# Varying an antibody against a bacterial antitoxin

An alanine at the end of a helix marked the site, where all three heavy-chain binding loops of the starting antibody Fv converged. The target was an antitoxin from Alphaproteobacteria, possibly just one domain of it.

Target sequence: MNEMQLKDAKAKLSAVVDRAVAGEPTVITRHGRKEAVLVSFDEWQRIAKVPSFAELLLAFPGEPGDIPDRSRKPARALRDASR

Starting design: VH: EVQLQQSGPELVKPGASVKMSCKASGYISTGYIMHWVKQKPGQGLEWIGYIILRNGDTKYNEKFKGKATLTSDKSSSTAYMELSSLTSEDSAVYYCARGYEMAYWGQGTLVTVSA VL: DIVMTQSPATLSVTPGDRVSLSCRASQSVEYSLHWYRQKSHESPRLLIKYADMLQSGIPSRFSGSGSGSDFTLSINSVEPEDVGVYYCQNSKGSAFTFGSGTKLEIK

Co-folded model of the target and the binder:
Amino acid sequence: MNEMQLKDAKAKLSAVVDRAVAGEPTVITRHGRKEAVLVSFDEWQRIAKVPSFAELLLAFPGEPGDIPDRSRKPARALRDASR
Amino acid sequence: EVQLQQSGPELVKPGASVKMSCKASGYISTGYIMHWVKQKPGQGLEWIGYIILRNGDTKYNEKFKGKATLTSDKSSSTAYMELSSLTSEDSAVYYCARGYEMAYWGQGTLVTVSA
Amino acid sequence: DIVMTQSPATLSVTPGDRVSLSCRASQSVEYSLHWYRQKSHESPRLLIKYADMLQSGIPSRFSGSGSGSDFTLSINSVEPEDVGVYYCQNSKGSAFTFGSGTKLEIK
Repeated sequence: MNEMQLKDAKAKLSAVVDRAVAGEPTVITRHGRKEAVLVSFDEWQRIAKVPSFAELLLAFPGEPGDIPDRSRKPARALRDASR
Repeated sequence: EVQLQQSGPELVKPGASVKMSCKASGYISTGYIMHWVKQKPGQGLEWIGYIILRNGDTKYNEKFKGKATLTSDKSSSTAYMELSSLTSEDSAVYYCARGYEMAYWGQGTLVTVSA
Repeated sequence: DIVMTQSPATLSVTPGDRVSLSCRASQSVEYSLHWYRQKSHESPRLLIKYADMLQSGIPSRFSGSGSGSDFTLSINSVEPEDVGVYYCQNSKGSAFTFGSGTKLEIK
């Protein structure tokens, strides 16, 4: 992962954004500490859609279709795990 | 450490196509970019384009659209470039380079187009 | 396409000299400018990214400066191993074009 001090990221923000949009995040550091990560909006949305633990558990040996009507909440992936 | 291993030299005839590979080994993060760069003998560097290995999205130098096709296999961390309708102007070393800033380079693939 | 113009085409120096290599872009690339060195029969190597950021593993005698359309690579004390061709490259335009290169030679 690319790392950049905060002062450089401030000066070169456009380039850091362009890099992130192309799919390569930048870790922002202060005094050697990793403080933030600049990612693209699309990558952030993809991360936000990661299946919930509950959805992973719904793939238990029993019937997957016993899940009650899941409301119009943002999707959580249904995966192979027991409750 | 990242290492890029490119496929071996190619001797091909005009009008043919050639497909070369670039495989990353060592630590590999998802979503990284692979660039391709042309260098004719004794000449400078010419950017062909890149592919984003995570999703296959490409960006091309307009000069190489229709000549070069970039593809990838995310599961093997391998990028491919195919050159079509080869002429003597395509005789060159072709490099792959990883990272938006091209921090890691392969050893180059020599393509020789000869009648 | 953004045209990257490098000067001089060839630079002959004595070990220990301070040298500066010029790169000019036909339109602003802001800080999206990178420097590479290619030694004879080798792959290019990244030296400086984003105009002035030294790549990990590159000796501190290398430095970069500039922004917008005028950029300089400096070597404050040339060593024999620095012989090669130096390329600038932009990552702002529709094509990430390279300059024509500056060949650095030892007298």

Every structure and outcome here came from computation, with predicted interface scores standing in for measured affinities. The prefixes H: and L: mark the antibody's heavy and light chains, each numbered sequentially, and unprefixed residues belong to the target. Each variant was compared with its parent, the best design so far.

## 1. Light position 53

Tyrosine went in place of L:Met53, which rested against Met4 from CDR-L2. The variant was inferior by the score. The ring still met Met4, but a flexible methionine may fit that neighbour more closely.

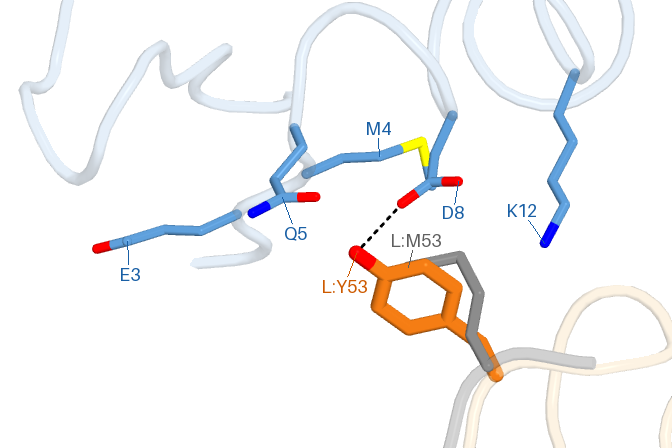
Tyrosine in place of L:Met53 near Met4 and Lys12, with the old side chain gray, the new one orange and target residues blue. Throughout, dashed lines are the polar contacts of just the one model drawn; the discussion ignores those that don't recur across predictions.

## 2. Heavy 100 and light 52

Proline replaced H:Tyr100, which lay against Asp18, Arg19 and Ala22 from CDR-H3 and made a backbone hydrogen bond with Glu24. Asparagine replaced L:Asp52, the salt-bridge partner of Lys12. By the score, this pair was far inferior. No reliable complex emerged, and losing either the ring or the charge could have been responsible.

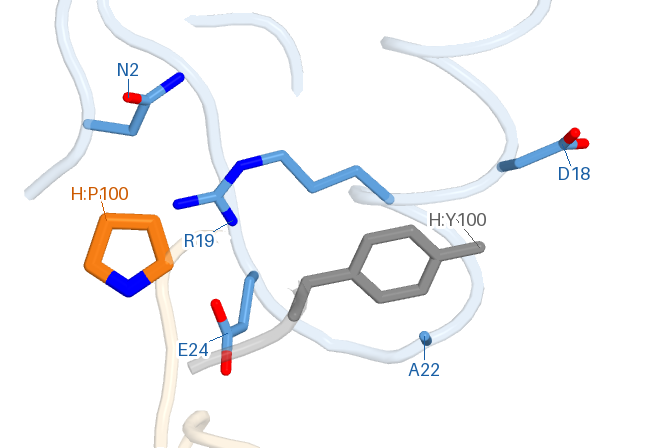
Proline in place of H:Tyr100, overlaid on the parent's pose near Asp18, Arg19 and Ala22.

## 3. Light 30 and 53

Tyrosine took the place of L:Glu30, hydrogen-bonded to Ser14, and proline that of L:Met53, beside Met4. The result was far inferior, with no dependable binding geometry. Proline may have distorted CDR-L2, though neither substitution was tested alone.

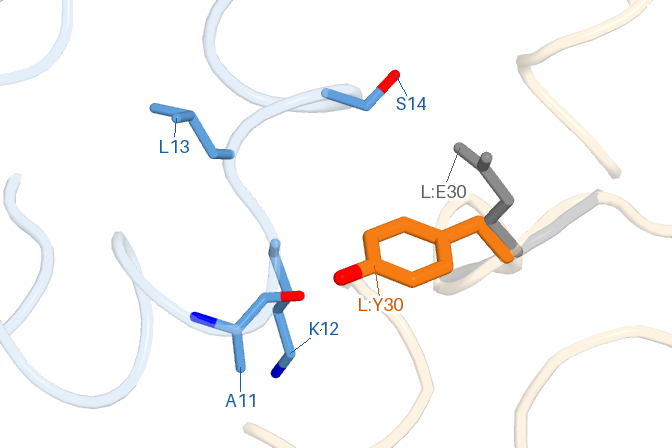
Tyrosine in place of L:Glu30, overlaid on the parent's pose near Ser14.

## 4. Heavy 33 and light 55

Serine replaced H:Ile33, which touched Ala22 and Glu24 and shared a backbone hydrogen bond with the latter. Aspartate replaced L:Gln55, which had no stable contact. The score was essentially unchanged, and the parent stayed. Serine kept the backbone bond and added another hydrogen bond to Glu24, perhaps offsetting the lost packing. L:Asp55 remained unengaged.

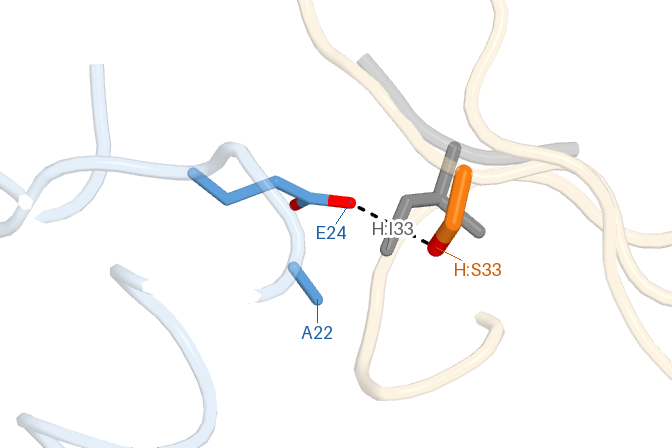
Serine in place of H:Ile33, beside Ala22 and Glu24.

## 5. Light position 94

Asparagine went in place of L:Ser94, a CDR-L3 residue without a lasting target contact. This variant was superior by the score and became the parent. The longer amide side chain settled against Asp18 and hydrogen-bonded to its backbone. L:Gly93 gained a backbone bond to Asp18 and H:Tyr50 met Ala22, together probably outweighing the bond lost between L:Lys92 and Ser14.

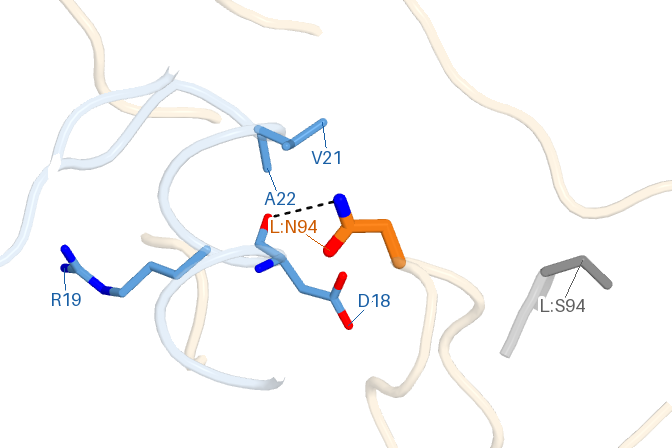
Asparagine in place of L:Ser94 near Asp18 and Val21, with the old binder overlaid on the new pose.

## 6. Heavy 31 and 100

Serine replaced H:Gly31, which grazed Gly23 and Glu24, while valine replaced H:Tyr100 over Asp18, Arg19 and Ala22. The score placed the variant far below its parent. The antibody shifted, valine touched only Arg19 and Glu24, and H:Tyr50 left Ala22. Serine still only grazed the target, making the lost ring the likelier cause.

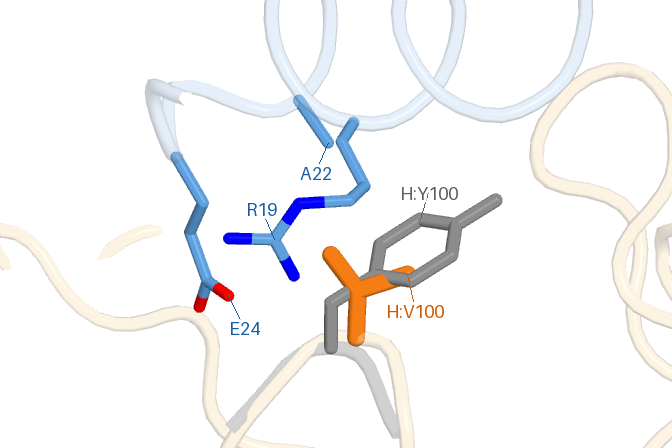
Valine in place of H:Tyr100 near Arg19 and Glu24, with the old binder overlaid on the new pose.

## 7. Light position 50

Glutamate was substituted for L:Tyr50, which covered Lys12 and Ala15 and made a backbone hydrogen bond with Lys12. It proved inferior. Salt bridges formed with Lys12 and Arg19, but L:Lys49 came near the similarly charged Arg19, and contacts elsewhere with Ala11, Ser14 and Glu24 were lost. The new charge pairs apparently did not repay the lost packing and hydrogen bonds.

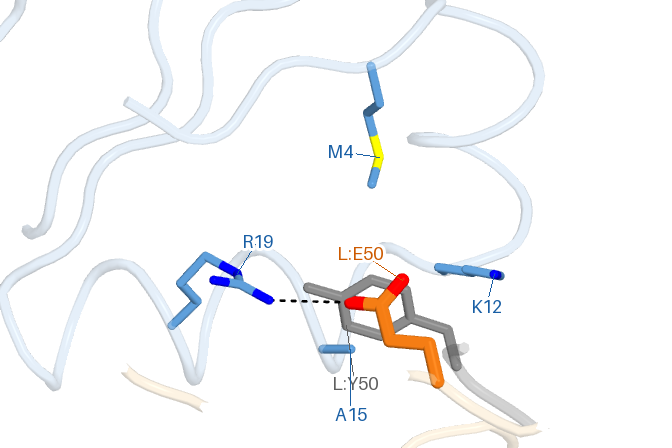
Glutamate in place of L:Tyr50, near Lys12, Ala15 and Arg19.

## 8. Heavy 57 and light 94

Asparagine replaced H:Asp57, which had no persistent contact, and arginine replaced L:Asn94, the partner of Asp18. By the score, the combination was inferior. Neither newcomer engaged the target, and L:Gly93 and H:Tyr50 lost their holds on Asp18 and Ala22. Arginine probably could not reproduce the compact amide's fit, despite the nearby acid.

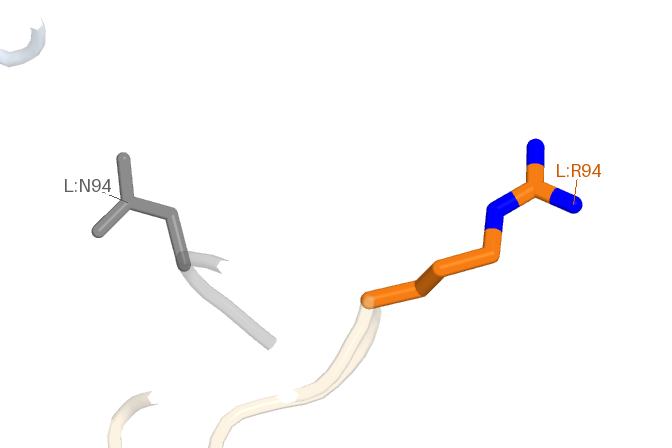
Arginine in place of L:Asn94, with the old binder overlaid on the new pose and no target residue close enough to draw.

## 9. Heavy position 57

Lysine alone went in place of the unengaged H:Asp57. The variant scored about level with the parent, which was retained. Lysine found no regular partner either, suggesting that charge here mattered little and that position 94 explained the previous result.

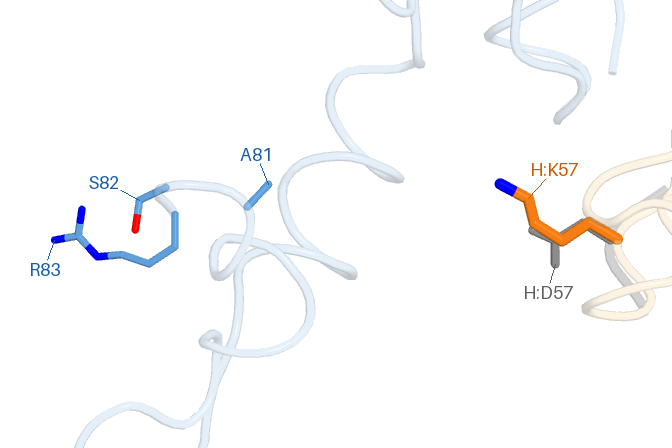
Lysine in place of H:Asp57, with Ser82 and Arg83.

## 10. Heavy 31 and light 32

Arginine replaced H:Gly31, at the edge of Gly23 and Glu24, and methionine replaced L:Ser32, which brushed Ala15. This design was far inferior and could not be placed reliably on the target. Either larger side chain may have crowded the interface.

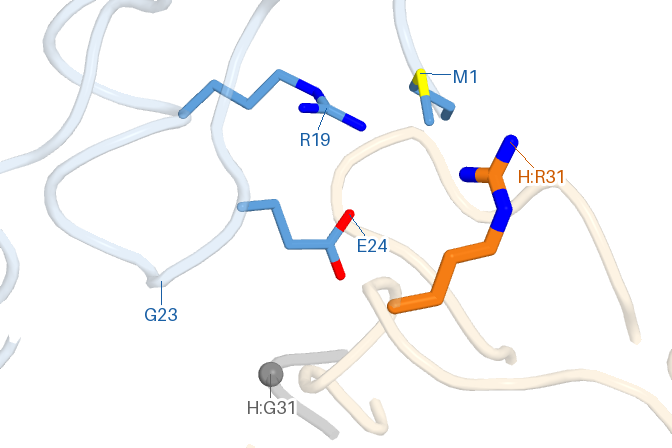
Arginine in place of H:Gly31, overlaid on the parent's pose near Gly23 and Glu24.

## 11. Heavy 100 and light 49

Leucine replaced H:Tyr100 over Asp18, Arg19 and Ala22, and glycine replaced framework residue L:Lys49, then only brushing Asn2. The score marked the pair as inferior. Leucine kept the Glu24 backbone bond but packed only against Arg19. The antibody moved, gaining contacts with Met1 while losing others at Asp18, Ala22 and Glu24. Reduced coverage of the helix was a plausible cause, though glycine may have contributed.

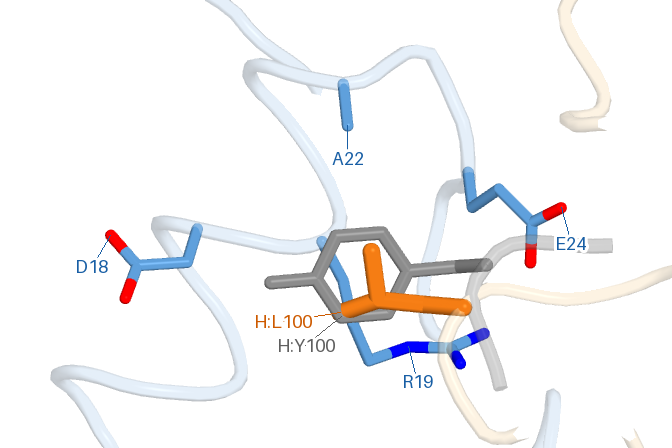
Leucine in place of H:Tyr100, near Asp18, Arg19 and Ala22.

## 12. Heavy 31 and light 50

Aspartate replaced the peripheral H:Gly31, near Gly23 and Glu24, and leucine replaced L:Tyr50 over Lys12 and Ala15. The two designs scored about alike, so the parent remained. Aspartate only skimmed Gly23. Leucine lost Ala15 but kept both the packing and backbone bond with Lys12, suggesting that a nonpolar side chain could serve without a ring.

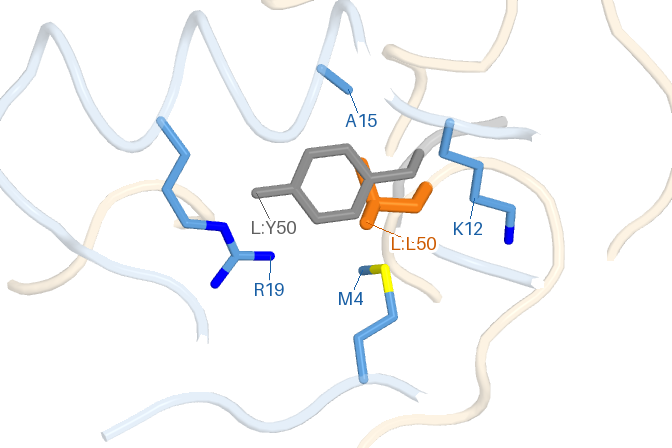
Leucine in place of L:Tyr50, near Lys12 and Ala15.

## 13. Heavy position 55

Arginine went in place of H:Asn55, a CDR-H2 residue with no consistent contact. The score hardly moved, and the substitution was dropped. Arginine formed a salt bridge with Glu43 but also lay against the positive Arg46, so attraction and repulsion may have cancelled.

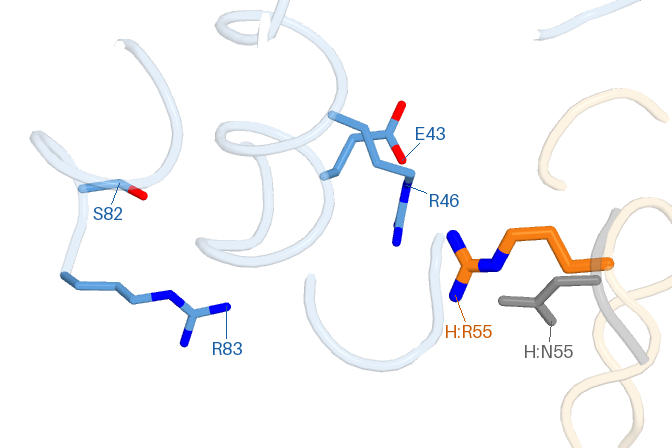
Arginine in place of H:Asn55, beside Glu43 and Arg46.

## 14. Heavy 54 and light 31

Tyrosine replaced H:Arg54, which paired with Glu43 close to Arg46. Glycine replaced L:Tyr31, which lay against Ala11 and Lys12. The outcome was inferior by the score. The new tyrosine made only glancing contacts and glycine no stable ones, although H:Tyr32 reached Pro25. Losing the salt bridge, the packing or both could explain the decline.

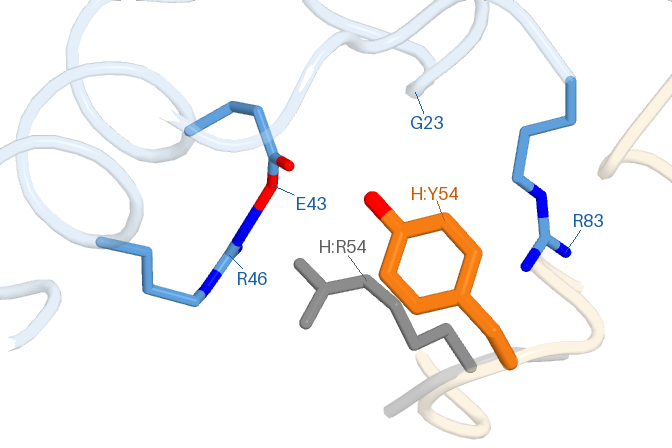
Tyrosine in place of H:Arg54, near Gly23, Glu43 and Arg46.

## 15. Heavy position 50

Tryptophan was substituted for H:Tyr50, which leaned on Ala22. It was roughly equivalent by the score and was not adopted. The larger ring kept that contact and seemed to do the same job, although H:Tyr32 slipped off Glu24.

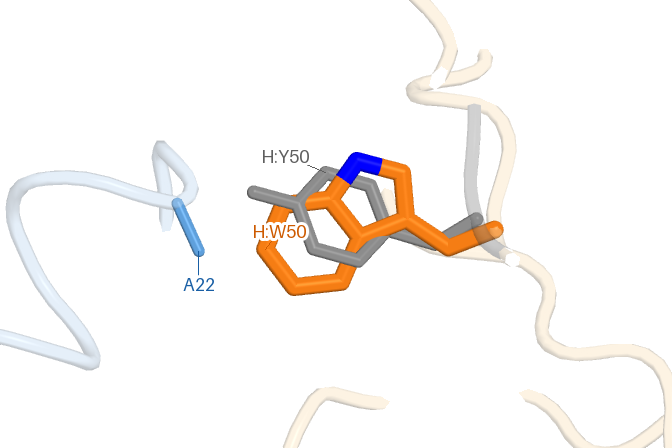
Tryptophan in place of H:Tyr50, beside Ala22.

## 16. Heavy 100 and light 52

Lysine replaced H:Tyr100 over Asp18, Arg19 and Ala22, and threonine replaced L:Asp52 opposite Lys12. Far inferior by the score, the variant yielded no trustworthy complex. Lysine might have repelled Arg19, and threonine could not form a salt bridge, but their effects were inseparable.

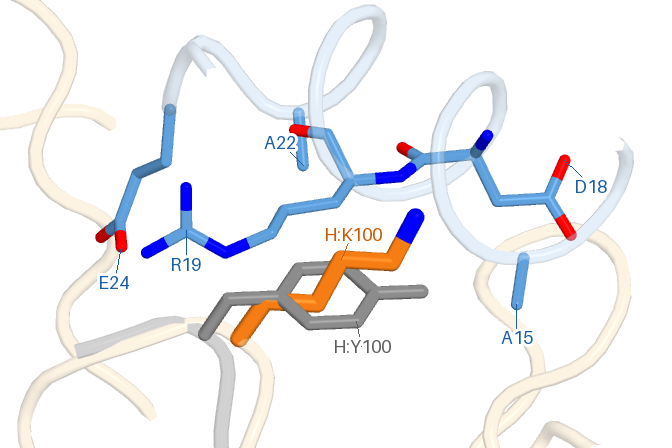
Lysine in place of H:Tyr100, overlaid on the parent's pose near Asp18, Arg19 and Ala22.

## 17. Heavy position 50

Valine went in place of H:Tyr50, the ring against Ala22. This single substitution was far inferior, leaving the binding geometry uncertain. Since tryptophan was tolerated, a large aromatic side chain probably provided reach or structural support that valine lacked.

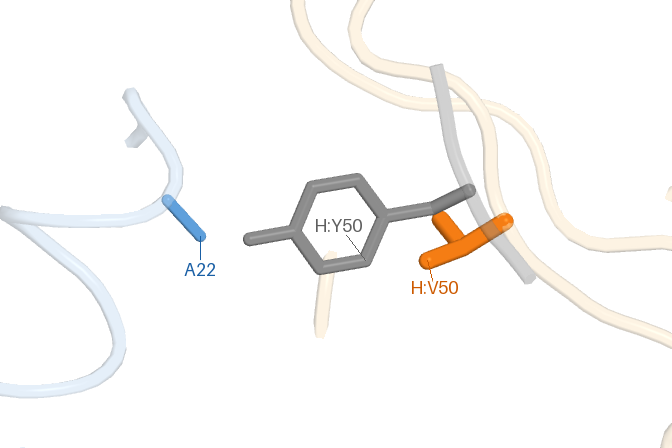
Valine in place of H:Tyr50, with Ala22.

## 18. Heavy 52 and light 55

Arginine replaced H:Ile52, which touched Ala22, and glutamate replaced the unengaged L:Gln55. The pair was superior by the score and was carried forward. Arginine hydrogen-bonded to the Ala22 backbone and lay against Gly23, plausibly because carbonyls at a helix end are free to accept such bonds. Glutamate made no lasting contact, so arginine was the likelier contributor, though it was not tested alone.

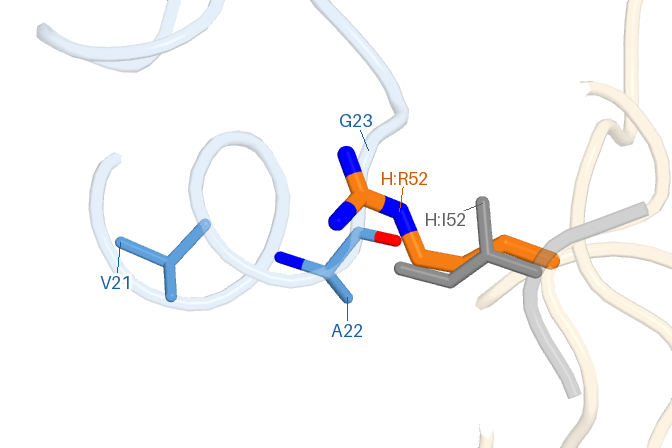
Arginine in place of H:Ile52, near Val21, Ala22 and Gly23.

## What the predictions favored

Variant 18 was the best overall, carrying L:Asn94, H:Arg52 and L:Glu55. It was far superior to the start by the score, with a confidently predicted interface.

Final design: VH: EVQLQQSGPELVKPGASVKMSCKASGYISTGYIMHWVKQKPGQGLEWIGYIRLRNGDTKYNEKFKGKATLTSDKSSSTAYMELSSLTSEDSAVYYCARGYEMAYWGQGTLVTVSA VL: DIVMTQSPATLSVTPGDRVSLSCRASQSVEYSLHWYRQKSHESPRLLIKYADMLESGIPSRFSGSGSGSDFTLSINSVEPEDVGVYYCQNSKGNAFTFGSGTKLEIK

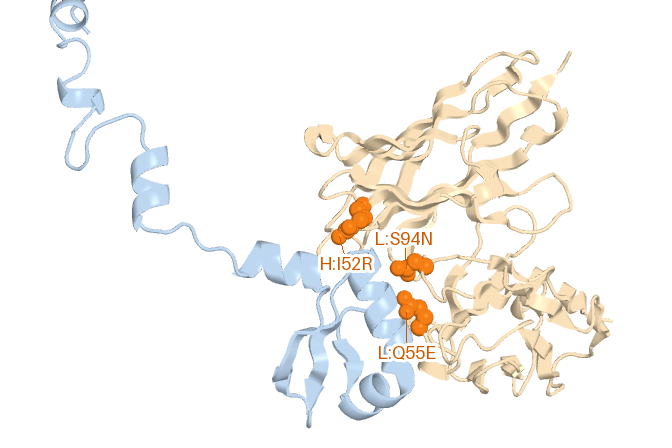
The final complex, with the target pale blue, the binder pale orange and side chains differing from the start as orange spheres.

The predictions favored hydrogen-bond donors that reached the target's backbone: L:Asn94 at Asp18 and, with less certain credit, H:Arg52 at Ala22. They also favored an aromatic ring at heavy position 50 and flexible L:Met53 against Met4. H:Tyr100 appeared central, since every variant lacking it was inferior, although each carried a second substitution. Light position 50 suited tyrosine or apparently leucine over Lys12.

The best model also kept L:Tyr31 against Ala11 and Lys12, along with three salt bridges: L:Asp52 to Lys12, H:Glu101 to Arg19 and H:Arg54 to Glu43. Their individual worth was not established.

The predictions argued against shrinking the heavy-chain rings at 50 and 100, placing glutamate at light position 50 or arginine at light position 94, and enlarging heavy 31 and light 32 together. Extra salt bridges offered no predicted gain when they cost packing or brought like charges together.